Target, an ANIS5 cation-binding domain-containing protein from Ascarididae: MWLKSALHTPHSRKMRTFIIITAVVATIYAAPQPQDESDPTFMKPSLSKLAGLMPKFLKEASEDARREFWQILRNNSNTIAETQSELQAWAARQGGEVQKDFENAGKKLKEMIESLNEAISQSSLSTEAKNAFSRLREIVSDGTQTFGEQIQKVVNYVQSLSEGTRQEMRNFLANAIKSAINNDN

Starting design, a 65-residue minibinder: DSSKEALIQFLQYLSEFYQLAEEYIRVLDDDDDDDEEEKEERKRAIEEALFDTYIMAQFPDVASD

The site is largely helical and hydrophobic. The binder's first helix lies against target Met112, Val158, Leu173 and Ile177, its second meets target Phe147 and Ile151, and its tail reaches target Pro55 and Phe57. All structures and binding outcomes here are computed, not measured. Each mutant is compared with the baseline, the best design up to that point.

For Leu11 to Phe, the predicted binding call is a loss. Leu11 packs against target Ala176 and Ile177, whereas the mutant cannot be placed with confidence. The ring may be too bulky for this spot.

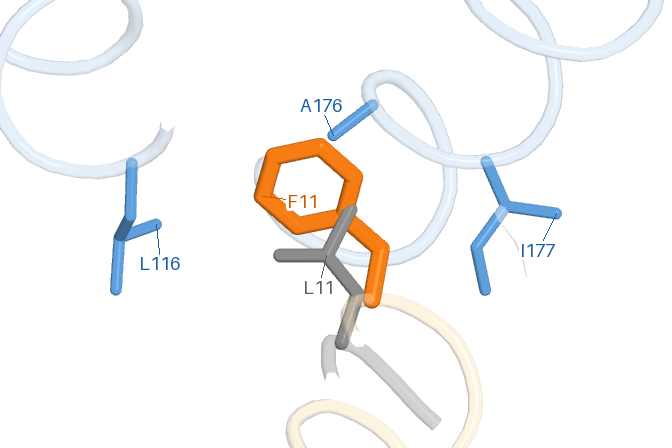
Leu11 to Phe, old side chain gray and new orange, with target Leu116, Ala176 and Ile177 in blue. Only one of the repeated predictions is pictured each time, with dashes for its possible hydrogen bonds; the discussion ignores those that don't recur across predictions.

With Ile8 to Leu and Leu50 to Gln together, the modelled interaction suffers. Ile8 rests on target Ala180 and Ile181, while binder Leu50 grazes target Ile151 and Val155. The mutant has no reliable placement, and either the altered branching or the added polarity could be responsible.

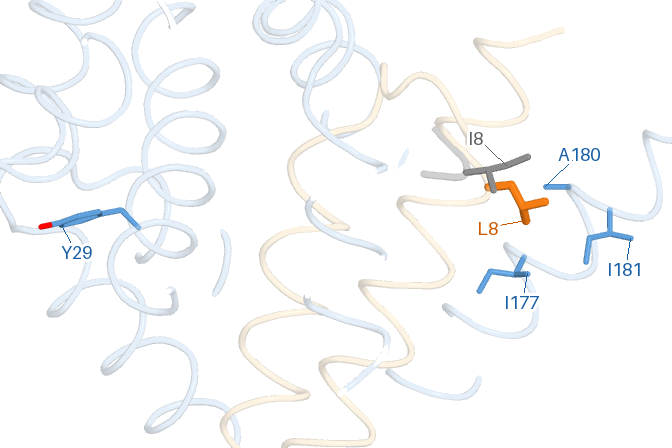
Ile8 to Leu, with target Tyr29, Ile177, Ala180 and Ile181.

Checked in silico, Lys4 to Gln looks like a downgrade. Lys4 only brushes target Ala180, Asn183, Asp184 and Asn185, and the mutant's position is uncertain. Such light contacts do little to explain the loss.

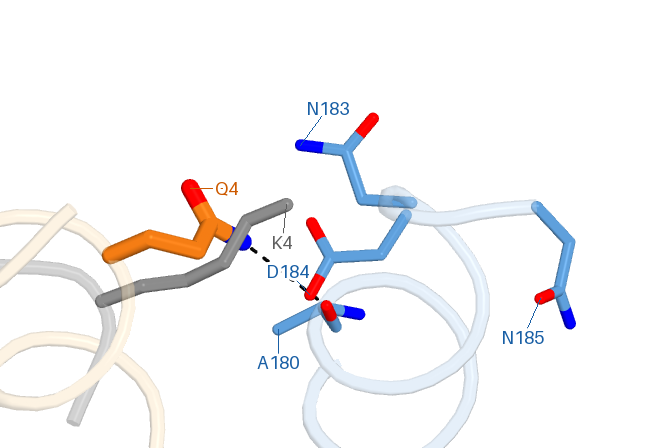
Lys4 to Gln, with target Ala180, Asn183, Asp184 and Asn185.

The computed call for Glu16 to Arg is essentially no change. Glu16 has no consistent partner on the target, which may be why reversing its charge matters little, though the mutant's placement is unreliable.

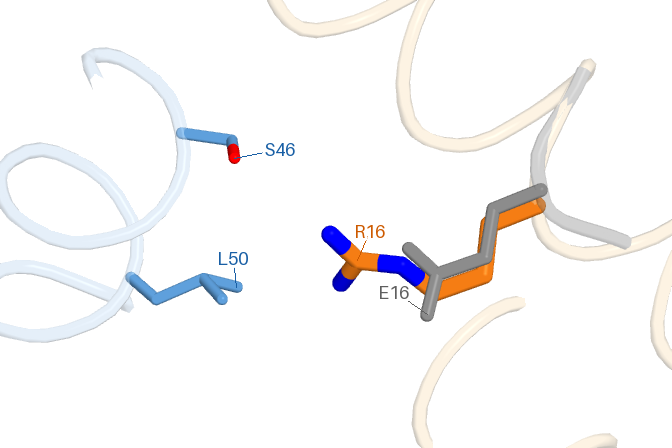
Glu16 to Arg, with target Ser46 and Leu50.

When Glu22 goes to Trp, the predicted interaction suffers. Glu22 forms a salt bridge with target Arg170, which a neutral indole cannot replace. That is a plausible cause, but the mutant yields no trustworthy arrangement to confirm it.

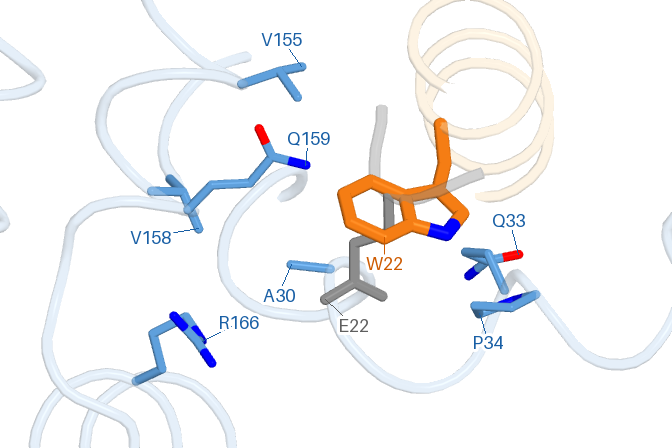
Glu22 to Trp, with target residues including Val155, Val158, Gln159 and Arg166.

Asp65 to Asn looks like a wash in silico. Neither side chain holds on to the target from the end of the tail. The binder shifts and its Ser3 loses a hydrogen bond to target Lys108, at no evident cost. The starting design remains the baseline.

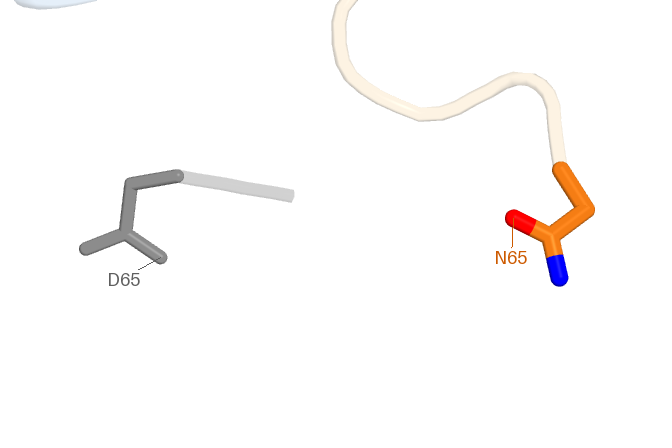
Asp65 to Asn, with the old binder laid onto the new pose and no target residue close enough to draw.

For Ala6 to Ile, the predicted call is a gain. Ala6 hardly reaches target Lys108 and Met112, but the larger Ile packs against Met112, plausibly extending the hydrophobic face. The binder also moves: its Asp29 gains a hydrogen bond to target Gln159, Ser3 loses its bond to target Lys108, and Phe51 and Tyr54 leave target Ile151. Ile6 joins the baseline.

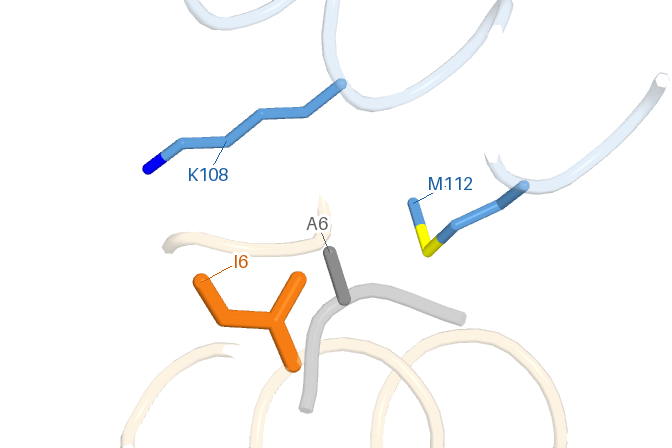
Ala6 to Ile, with target Lys108 and Met112.

With Tyr18 to Trp, the modelled interaction benefits greatly. In the current baseline, Tyr18 only skims target Arg170. Trp packs among target Leu136, Val158, Arg166, Met169, Arg170 and Leu173, and hydrogen-bonds to the Arg166 backbone. The broad indole seems to suit a pocket of hydrophobic side chains and arginine stems while offering a hydrogen-bond donor.

The pose moves too, returning binder Phe51 and Tyr54 to target Ile151 and letting Tyr54 hydrogen-bond to target Gln150. Since the starting Tyr18 makes many of the same contacts, Trp may hold this arrangement more securely. It is carried forward.

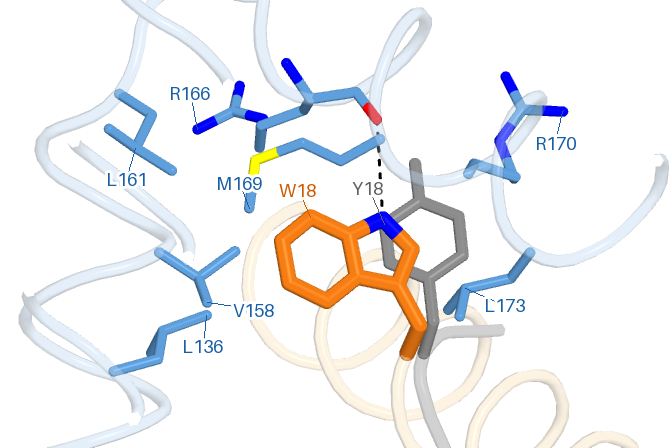
Tyr18 to Trp, with the old binder laid onto the new pose, beside target Leu136, Val158, Arg166, Met169, Arg170 and Leu173.

In silico, Leu20 to Val looks like a large downgrade. Neither residue touches the target consistently, so direct contacts do not explain it, although the binder shifts. Val is a poorer helix former and might disturb the helix that presents Trp18.

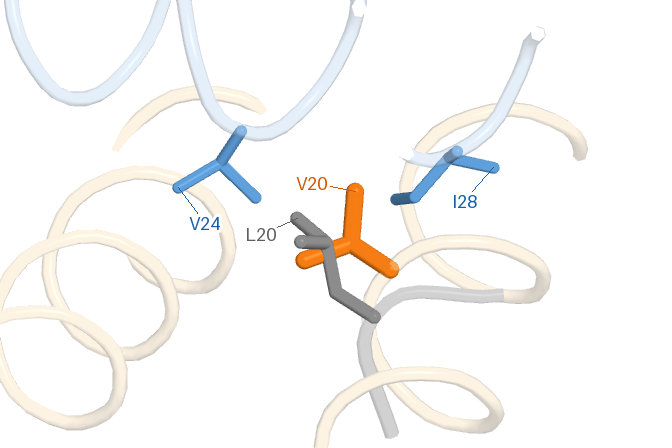
Leu20 to Val, with target Val24 and Ile28.

For Arg44 to Glu with Ala57 to Leu, the computed call is a gain. Position 44 has no lasting target contact either way, and both Ala57 and Leu57 merely graze target Leu109. Elsewhere, binder Leu14 gains packing on target Leu116 and Leu173, and Glu48 on target Ile21, while Phe10 leaves target Leu109. The benefit may be indirect and cannot be assigned to either substitution. Both enter the baseline.

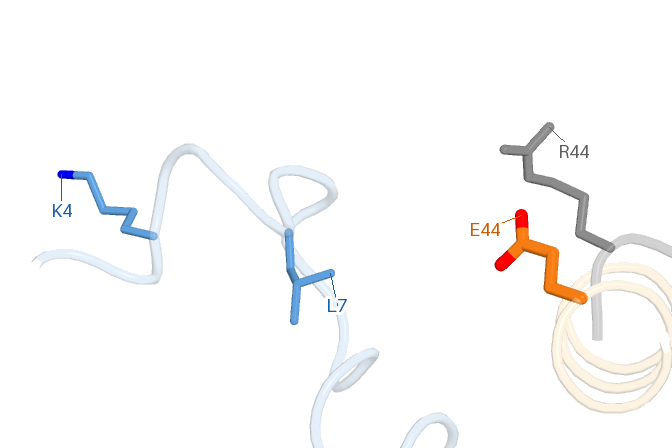
Arg44 to Glu, with the target's own Lys4 and Leu7.

With Lys4 to Met and Gln12 to Lys, the predicted interaction is about the same. Lys4 now packs on target Ile181 and hydrogen-bonds to its backbone, whereas Met lies against target Ala180, Asn183 and Asp184. Position 12 keeps its packing on target Ile177. Binder Phe10 regains target Leu109, but Glu48, Ile55 and Met56 lose some packing, so the changes may cancel. The pair is not kept.

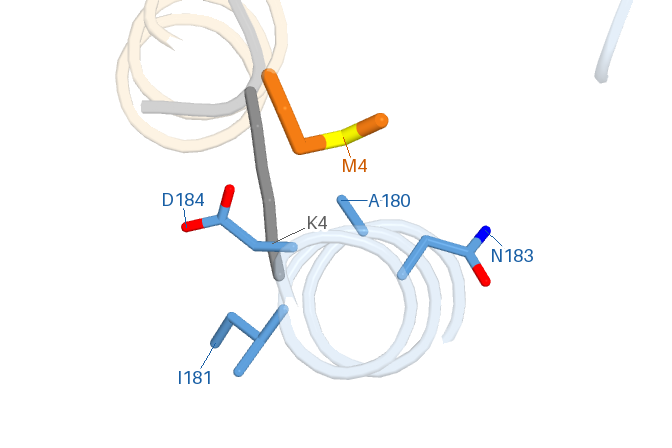
Lys4 to Met, with target Ala180, Ile181, Asn183 and Asp184.

Asp29 to Asn comes out of the calculation as a wash. In this baseline Asp29 only brushes target Gln159, as does Asn, so the charge appears unimportant. Asp29 stays.

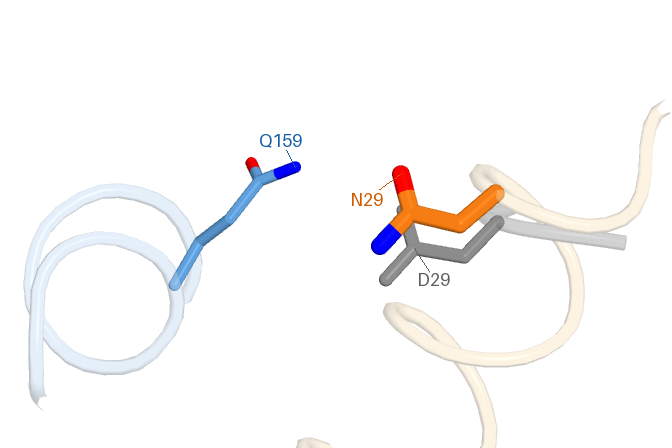
Asp29 to Asn, with target Gln159.

For Glu16 to Lys with Glu47 to Arg, the predicted call is a loss. Position 16 trades a faint contact with target Leu50 for faint ones with target Asp36, Glu37 and Met43. Glu47 has no regular partner, but Arg47 comes near the like-charged target Arg13. The binder shifts, Trp18 loses its hydrogen bond to target Arg166, and Met56 leaves target Pro55. Repulsion and the lost bond may both contribute, but neither substitution is isolated.

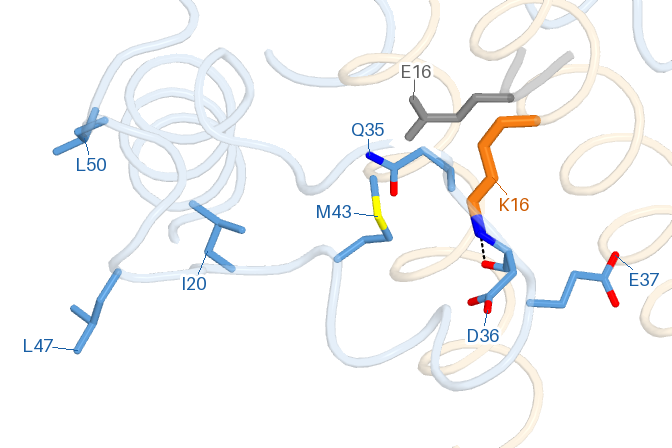
Glu16 to Lys, with target residues including Asp36, Glu37, Met43 and Leu50.

With Glu47 to Arg and Gln58 to Phe, the modelled interaction is largely unaffected. Arg47 makes no persistent target contact here, so it need not be harmful in every setting. Phe58 packs on target Phe147 just as Gln58 does, and gains elsewhere come with losses: binder Phe59, for example, trades target Phe102 for Leu73. The baseline stands.

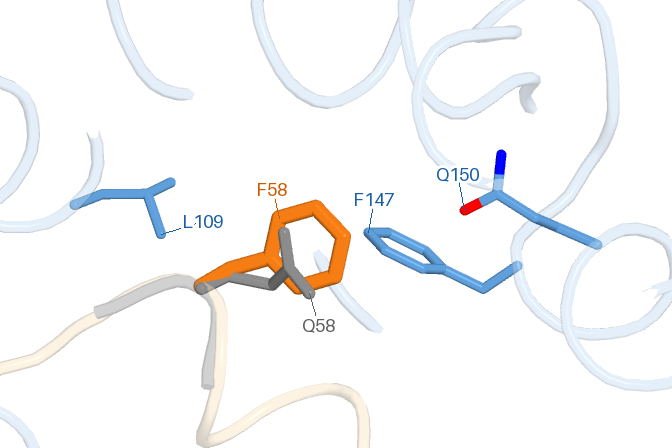
Gln58 to Phe, with target Leu109, Phe147 and Gln150.

Checked in silico, Phe51 to His looks like a severe downgrade. Phe51 packs on target Arg74 and Ile151, while His keeps only Ile151. The smaller, more polar ring probably suits this largely hydrophobic patch less well. The binder shifts and its Glu48 leaves target Ile21, and a new salt bridge from binder Asp61 to target Lys108 does not compensate.

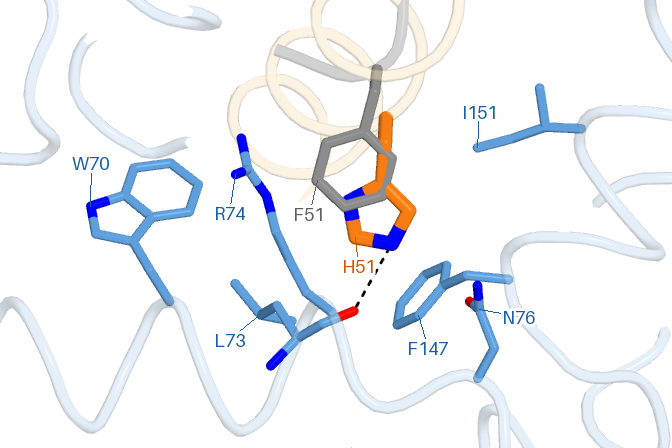
Phe51 to His, with target Trp70, Leu73, Arg74, Phe147 and Ile151.

The best design carries Ala6 to Ile, Tyr18 to Trp, Arg44 to Glu and Ala57 to Leu. It is predicted to bind far better than the start, with a confidently modelled interface.

Final design: DSSKEILIQFLQYLSEFWQLAEEYIRVLDDDDDDDEEEKEERKEAIEEALFDTYIMLQFPDVASD

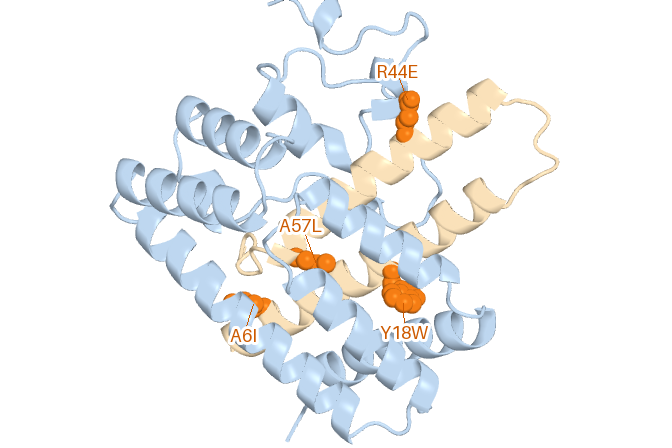
The final complex, target pale blue and binder pale orange, with side chains that differ from the start as orange spheres.

For this target, the predictions favor a long hydrophobic face on the binder's first helix. Trp18 is its clearest anchor, sitting among target Val158, Met169 and Leu173 and bonding to the Arg166 backbone. Ile does better than Ala at binder position 6, near target Lys108 and Met112, and Leu better than Phe at 11, against target Ala176 and Ile177. Glu22 supplies an acidic partner for target Arg170.

On the second helix, the models favor a nonpolar ring at 51, against target Arg74 and Ile151. Binder Tyr54, Ile55, Phe59 and Pro60 extend the interface but are not varied here, and Glu44 and Leu57 are supported only as a pair. Removing the charge at 29 or 65 makes little predicted difference. The substitutions to avoid, on these predictions, are above all His at 51 and Val at 20, despite the latter's lack of steady target contact, followed by Phe at 11, Trp at 22 and Gln at 4.